Engineer: A lone proline sits in a loop beside the strands of this site on bL21, a protein of the bacterial large ribosomal subunit.

The target sequence is: MYAVLKTGGKQYKVAEGDVIQVEKVEGNVGDTVTLDQVLLVGADEDIQVGSPLVSGSAVTAEIVEQFKDKKILVFKKRRRKNYRRKNGHRQMVTRLKITGISK

The starting minibinder is: QSLLREAIDLLIEILLMSSERFESMIESHRRKMKRILREIRRNGGRMSEEIREEMEELIEEMKELKAEMEEAAREEEEEQ

Co-folded model of the target and the binder:
């Protein structure tokens, strides 16, 4: 059984036990979250396609990590340009382990 | 069966490549797929000749969209 879900403006194909990294989801490590923006659910020959979402379907996941995506800083000989006018902001990322897919 | 799996795999591919630019076309293909699946269920899980033809057309339409999405992705890489 698998699903295609949408979160953070991106789409993911997931199955139970998969680990994915998505844009920030509120919660603490160890919390269970429900991802209800499900575009498609498949179980072999039994496929449900959303228009736009599959109603009554949800994907449950456990938050395994909350972190900021690292920006690689080059500390060797930098060019003499100032890049601080608009600070780059590191995107908050949530690592989720898929615990279940509900029909 | 084999045709249905091909259609579903292709739909999943275009869903995963989705962006705002292609959203309306992808939605159109999703609605057509949902209708075809409903007709298959009404027919006891069997594909009539008419349903099979509709699915083949949808597969070709999705292949064309996928090619457009792949071309657009290459163009974005060229721009940086």
């Amino acid at each position: 059984m698998y699903a295609v879900l949408k979160t953070g403006g991106k789409q993911y194909k997931v199955a139970e036990g998969d680990v994915i990294q998505v844009e920030k989801v509120e919660g603490n490590v160890g919390d269970t979250v429900t991802l209800d923006q499900v575009l498609l659910v498949g179980a072999d020959e039994d496929i449900q396609v959303g228009s736009p979402l599959v109603s009554g379907s949800a994907v449950t996941a456990e938050i395994v990590e909350q972190f900021k995506d690292k920006k690689i800083l080059v500390f060797k000989k930098r060019r003499r340009k100032n890049y601080r006018r608009k600070n780059g902001h590191r995107q908050m990322v949530t690592r989720l382990k898929i615990t279940g897919i509900s029909k | 069966q084999s045709l249905l799996r091909e259609a579903i795999d292709l739909l999943i591919e275009i869903l995963l490549m989705s962006s705002e630019r292609f959203e309306s076309m992808i939605e159109s293909h999703r609605r057509k797929m949902k209708r075809i699946l409903r007709e298959i269920r009404r027919n006891g899980g069997r594909m009539s000749e008419e349903i099979r033809e509709e699915m083949e057309e949808l597969i070709e339409e999705m292949k064309e969209l996928k090619a457009e999405m792949e071309e657009a992705a290459r163009e974005e890489e060229e721009e940086q």

How do they meet?

Analyst: Every structure and outcome here is a computed prediction about the interface, not a measurement. The binder's first helix lies against target strands bearing Tyr2, Val4, Leu39 and Leu40. Its second helix runs past target Ile47, Val49 and the loop from Gly50 to Pro52.

Engineer: What does the binder mutation p.Glu78Ala do? Glu78, in the third helix, has no lasting contact with the target.

Analyst: Predicted binding is essentially unchanged. Alanine makes no contact either, so the starting design stays.

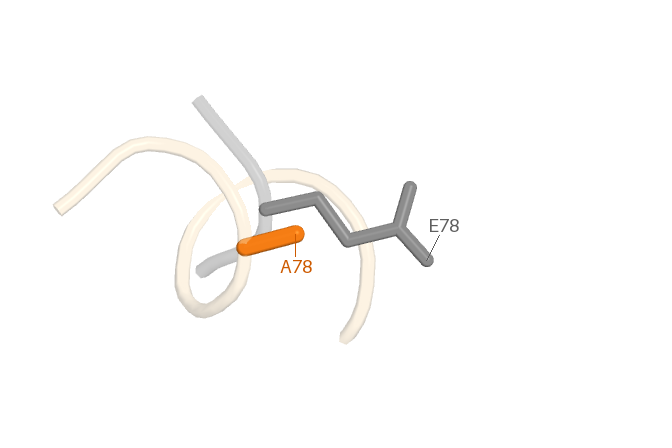
Binder p.Glu78Ala, old binder overlaid on the new pose, with the old side chain gray, the new one orange and no target residue (blue in other close-ups) near enough to draw. Here and below, any dashes link polar atoms that lie close in one sampled model; only those that persist from model to model count as bonds in the text.

Engineer: And p.Ile8Glu + p.Leu11Glu? These first-helix residues rest on target Ile47 and Val49, respectively.

Analyst: That is a large predicted loss, and the binder cannot be placed reliably. Burying charges against nonpolar side chains is probably costly, though neither mutation can be blamed alone.

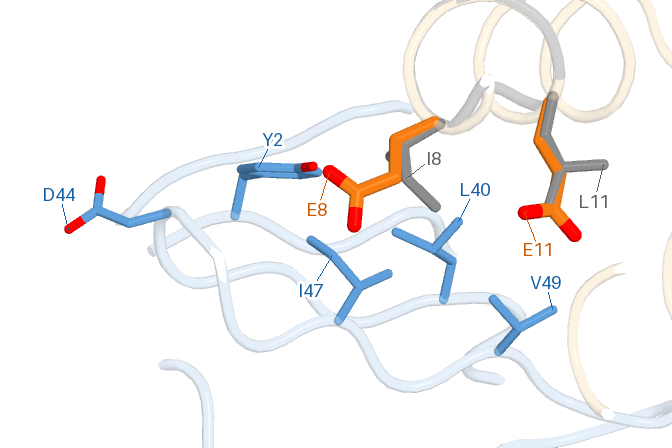
Binder p.Ile8Glu + p.Leu11Glu overlaid on the earlier pose, near target Ile47 and Val49.

Engineer: What about p.Leu4Tyr + p.Arg31His? Binder Leu4 has no regular partner, and Arg31 just grazes target Ser51.

Analyst: The candidate comes out level in the prediction. Tyr4 meets target Ile47 and hydrogen-bonds to the target's Glu45 backbone, while His31 touches and bonds to target Ser51. These peripheral bonds may merely replace bonds to water.

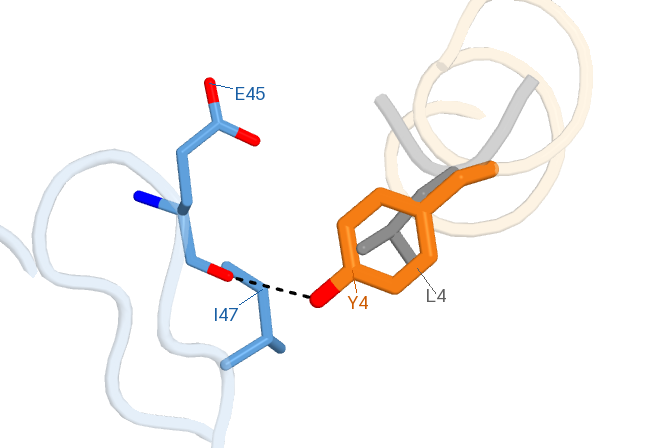
Binder p.Leu4Tyr with target Glu45 and Ile47.

Engineer: How does p.Ile12Trp + p.Arg41Leu fare? Binder Ile12 nestles among target Tyr2, Val4 and Leu40, and binder Arg41 hydrogen-bonds to the target's Ile47 backbone.

Analyst: Predicted affinity falls steeply, leaving no trustworthy pose. Tryptophan may be too bulky, and leucine's side chain cannot form that bond. Either or both could matter.

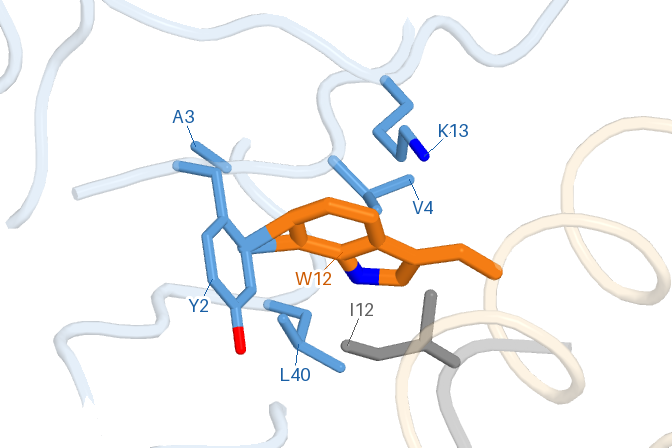
Binder p.Ile12Trp with target Tyr2, Val4, Lys13 and Leu40.

Engineer: Consider p.Leu16His + p.Arg30Ile. Leu16 covers target Gln11, Tyr12 and Lys13. Binder Arg30 lies against target Val49 and Pro52 and bonds to the Gly50 backbone.

Analyst: This comes out far behind in the prediction, with no dependable placement. It plausibly weakens nonpolar packing on one helix while removing a hydrogen bond from the other.

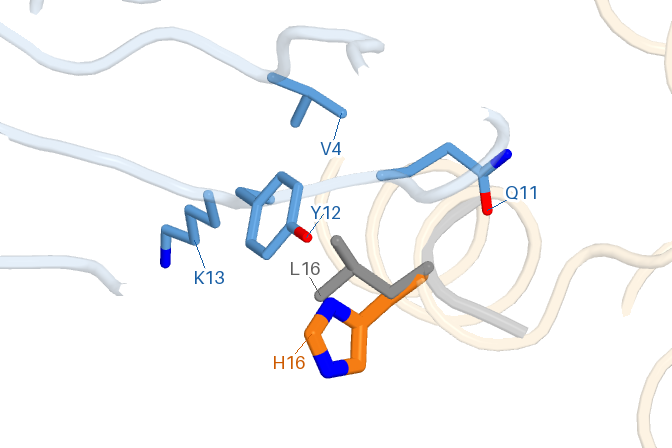
Binder p.Leu16His overlaid on the earlier pose, near target Gln11, Tyr12 and Lys13.

Engineer: What if the residues on target Ile47 and Val49 become aromatic, with p.Ile8Tyr + p.Leu11Trp?

Analyst: Predicted affinity holds steady. Both rings keep those partners, so there seems to be room. Elsewhere, gains and losses may cancel: binder Ser18 and Lys34 gain hydrogen bonds, while binder Arg30 loses its own and Ile12 leaves target Val4.

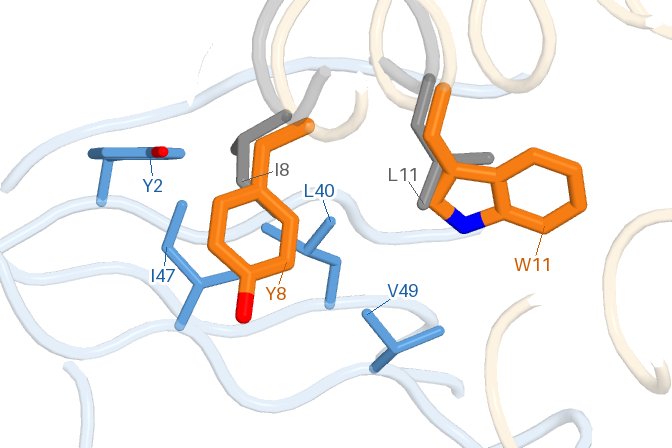
Binder p.Ile8Tyr + p.Leu11Trp with target Tyr2, Leu40, Ile47 and Val49.

Engineer: And p.Arg31Ser, shortening the arginine that brushes target Ser51?

Analyst: The prediction is a tie. Serine has no lasting contact, suggesting that the light touch contributes little.

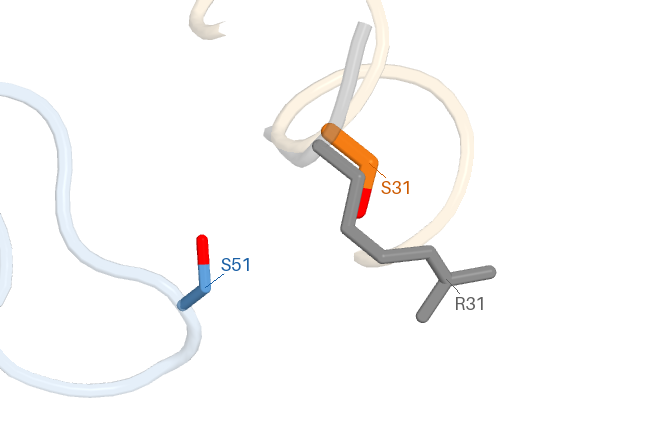
Binder p.Arg31Ser with target Ser51.

Engineer: What about p.Ile8Arg + p.Leu16Glu? Ile8 sits on target Ile47, and Leu16 spans target Gln11 to Lys13.

Analyst: Predicted binding is weaker. Arg8 keeps its partner and bonds to target Tyr2 and the Asp44 backbone. Glu16 retains only target Lys13, bonding to its backbone, and binder Leu15 loses target Leu39. The new bonds apparently do not repay the lost packing.

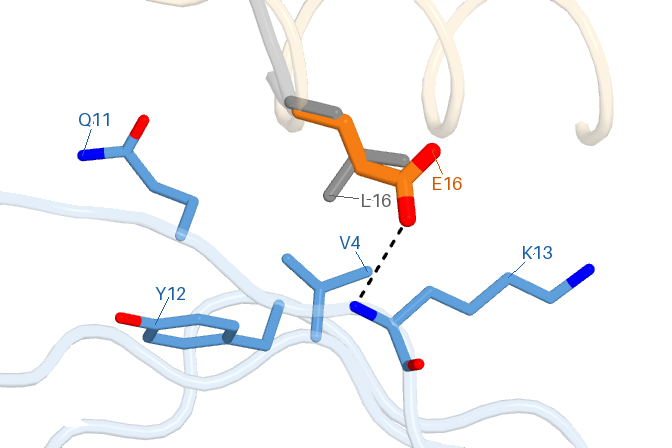
Binder p.Leu16Glu with target Val4, Gln11, Tyr12 and Lys13.

Engineer: Still on the starting design, what does p.Arg30Gln do? That arginine touches target Val49 and Pro52 and bonds to the Gly50 backbone.

Analyst: Predicted affinity rises sharply. Gln30 fits against target Val49, Gly50 and Pro52, hydrogen-bonding to the backbones of Leu39, Gly50 and Pro52. Its amide both donates and accepts hydrogen bonds, which likely suits exposed backbone. Binder Glu27, Arg31 and Lys34 also settle onto this stretch. This becomes the best design so far.

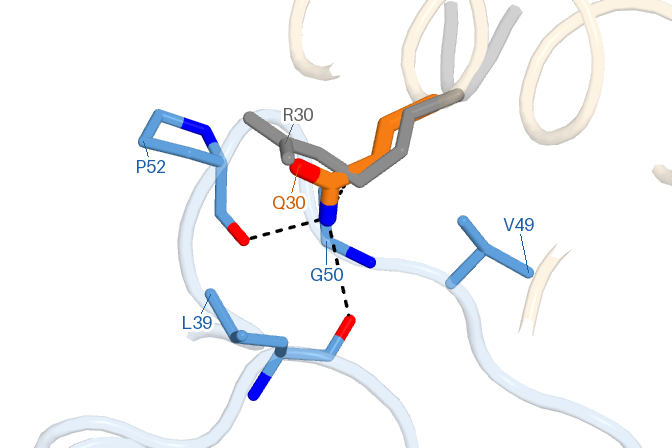
Binder p.Arg30Gln with target Leu39, Val49, Gly50 and Pro52.

Engineer: From there, how does p.Glu27Gln do? Glu27 now leans on target Pro52.

Analyst: There is no real predicted change. Glutamine keeps the contact, so the charge seems unimportant.

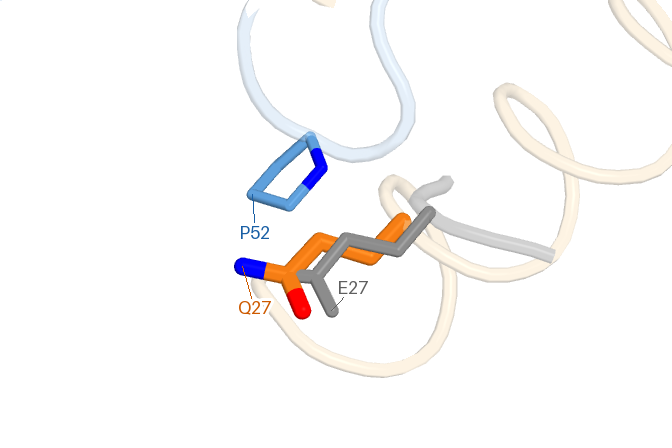
Binder p.Glu27Gln with target Pro52.

Engineer: And p.Ile12Tyr, where isoleucine meets target Tyr2, Val4 and Leu40?

Analyst: The predicted loss is large. The new tyrosine bonds to target Tyr2 and stays against it and Leu40, but loses Val4. A long ring with a polar tip probably fits this patch poorly.

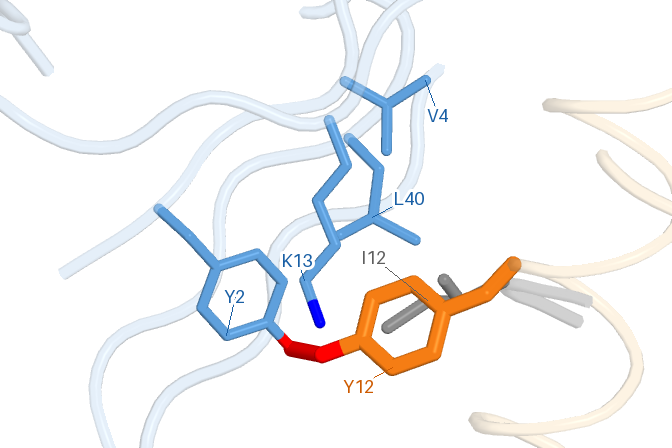
Binder p.Ile12Tyr with target Tyr2, Val4, Lys13 and Leu40.

Engineer: What of p.Ile8Phe + p.Arg31Leu? Ile8 contacts target Ile47, and Arg31 now rests on target Ser51.

Analyst: Predicted binding is much weaker. Phe8 keeps its partner, but Leu31 hardly reaches its own. Binder Ile12 and Leu15 lose target Val4, and binder Leu37 loses target Val49, suggesting a shifted fit. Tyrosine at position 8 and other replacements at 31 are tolerated in earlier candidates, so the cause is uncertain.

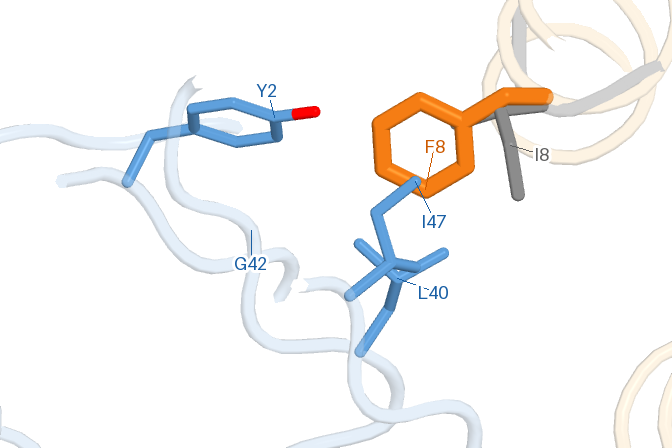
Binder p.Ile8Phe with target Tyr2, Leu40, Gly42 and Ile47.

Engineer: How about p.Ile12Phe, again replacing the isoleucine on target Tyr2, Val4 and Leu40?

Analyst: It lands far behind in the prediction. The ring keeps those partners and adds target Lys13, but binder Leu15 loses target Val4 and binder Leu37 loses target Ile47. Bulk may prop the helices away, consistent with every aromatic tried here.

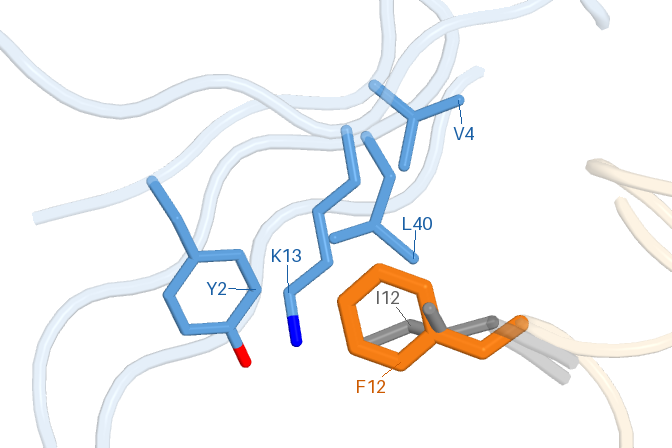
Binder p.Ile12Phe with target Tyr2, Val4, Lys13 and Leu40.

Engineer: And p.Ile14Leu + p.Ser18Met? Ile14 has no regular target partner, while Ser18, in a binder loop, skims target Gln11.

Analyst: The pair brings a predicted gain. Met18 lies against target Gln11, and Leu14 remains out of contact. Methionine's longer reach may explain it, but neither mutation is tested alone. Both join Gln30 in the best design so far.

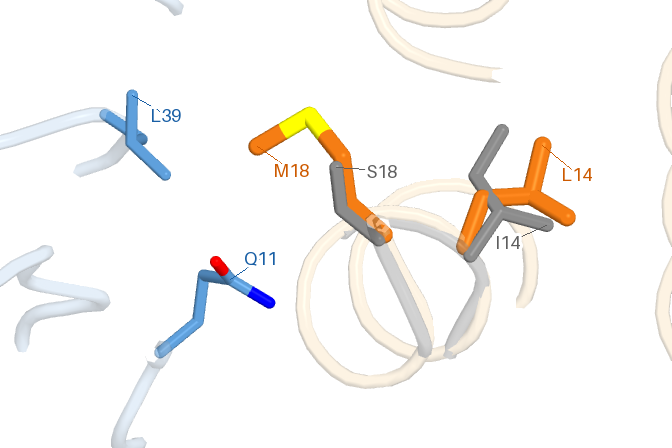
Binder p.Ile14Leu + p.Ser18Met with target Gln11 and Leu39.

Engineer: What happens with p.Glu27Leu + p.Lys34His? Glu27 touches target Pro52, and Lys34 lies on target Val49 while bonding to Ser51.

Analyst: Predicted affinity stays about the same. His34 bonds to the target's Val49 backbone and meets Gly50 and Ser51. That may offset Leu27 only grazing the proline and binder Leu37 losing target Ile47. Neither mutation is kept.

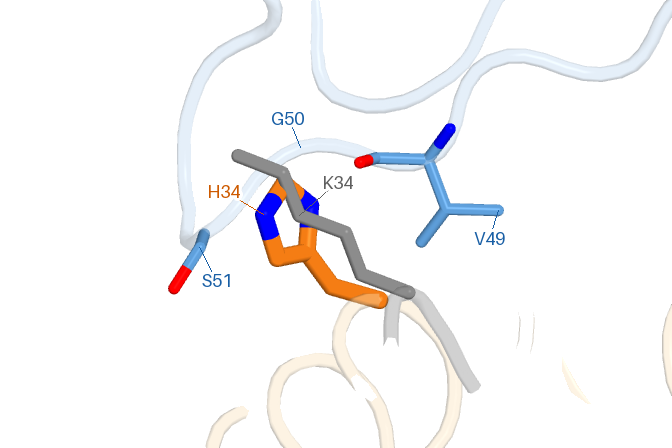
Binder p.Lys34His with target Val49, Gly50 and Ser51.

Engineer: What does p.Gln30Trp do? The glutamine bonds to the target backbone at Leu39, Gly50 and Pro52.

Analyst: Predicted affinity drops a long way. Tryptophan covers those residues and target Val49 but bonds only to Gly50. Binder Leu15 loses target Val4 and Leu39, and binder Glu23 loses its salt bridge to target Lys6. The ring likely sacrifices bonds and disturbs the wider fit.

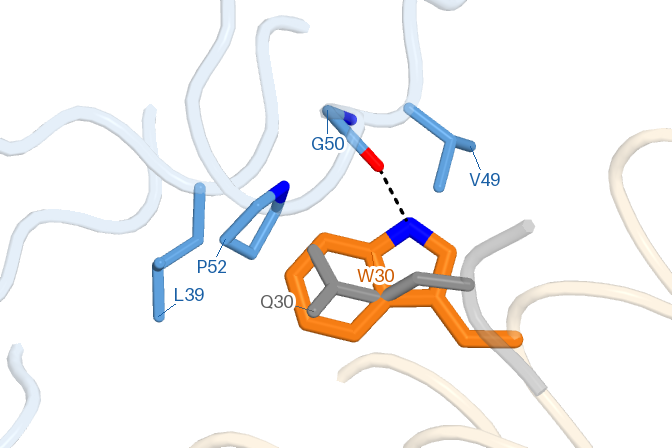
Binder p.Gln30Trp with target Leu39, Val49, Gly50 and Pro52.

Engineer: And p.Gln30Ser, at that same backbone-bonding glutamine?

Analyst: It comes out behind in the prediction. Serine only brushes target Val49 and Gly50. Though polar, it is probably too short to make glutamine's bonds.

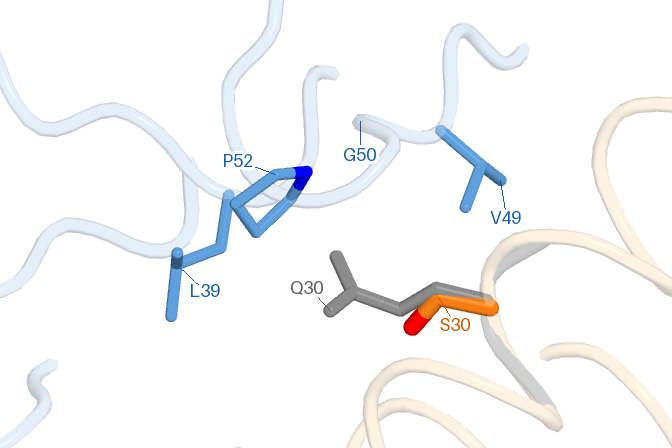
Binder p.Gln30Ser with target Leu39, Val49, Gly50 and Pro52.

Engineer: How does p.Gln80Asp fare? Gln80 ends the binder chain, with no persistent target contact.

Analyst: Predicted binding weakens. Aspartate has no partner either, so the contacts do not explain this.

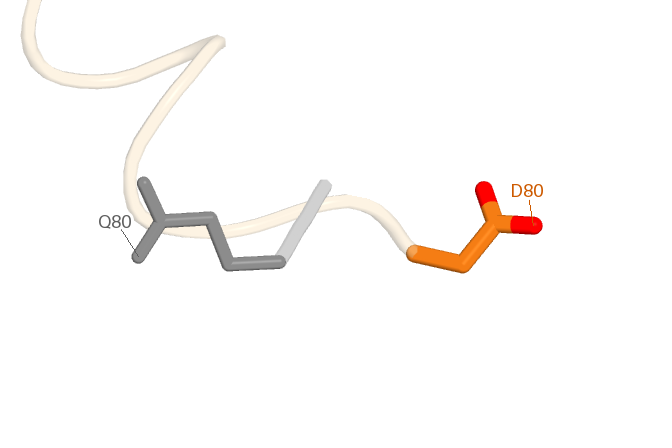
Binder p.Gln80Asp, old binder overlaid on the new pose, with no target residue near enough to draw.

Engineer: And p.Ser28Arg? Ser28 is in the second helix, without a regular target partner.

Analyst: The prediction shows neither gain nor loss. Arginine also finds no partner, so this position probably lies outside the interface.

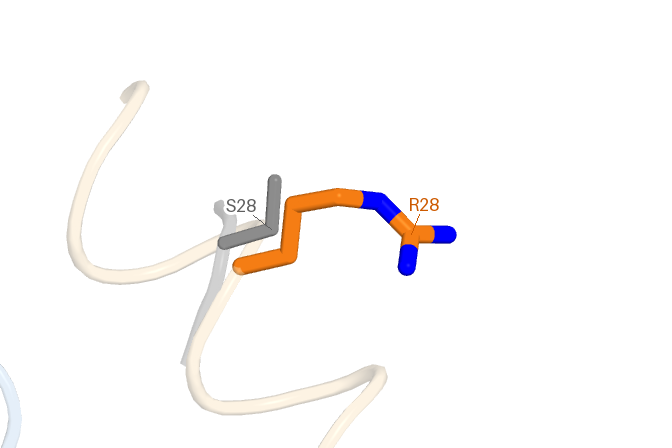
Binder p.Ser28Arg, with no target residue near enough to draw.

Engineer: Which design is best overall?

Analyst: The one carrying p.Ile14Leu + p.Ser18Met + p.Arg30Gln. Its predicted binding is far stronger than the starting design's, and its interface is modelled with confidence.

Its sequence is: QSLLREAIDLLIELLLMMSERFESMIESHQRKMKRILREIRRNGGRMSEEIREEMEELIEEMKELKAEMEEAAREEEEEQ

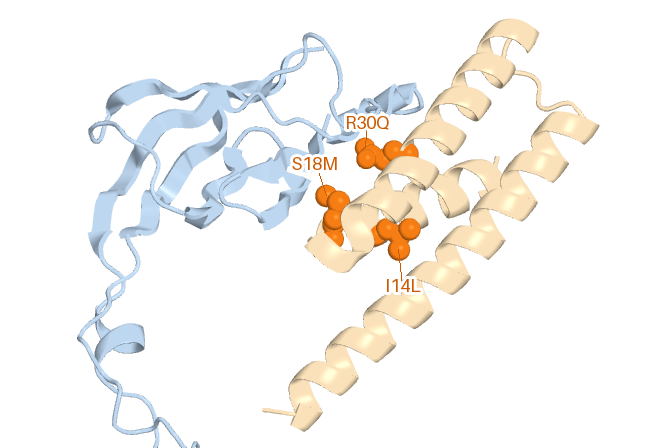
The final complex, target pale blue and binder pale orange, with the side chains from p.Ile14Leu + p.Ser18Met + p.Arg30Gln as orange spheres.

Engineer: So what does this target want from a binder?

Analyst: The predictions favor a nonpolar face on the first helix. Binder Ile12 and Leu15 cover the target patch around Val4 and Leu40, while binder Leu16 covers target Gln11 to Lys13. Binder Ile8, Leu11, Met33 and Leu37 gather around target Ile47 and Val49.

At binder position 30 they favor glutamine, whose length and amide appear matched to the backbone in and beside the target's proline loop. Binder Met18, on target Gln11, is favored together with Leu14. Binder Glu23 and Arg41 add salt bridges to target Lys6 and Asp46, respectively, though neither is tested alone.

The predictions argue against aromatics at binder position 12, tryptophan, serine or arginine at 30, and charging position 8 together with 11 or 16. Extra peripheral hydrogen bonds bring little predicted benefit, so preserving the close nonpolar fit comes first.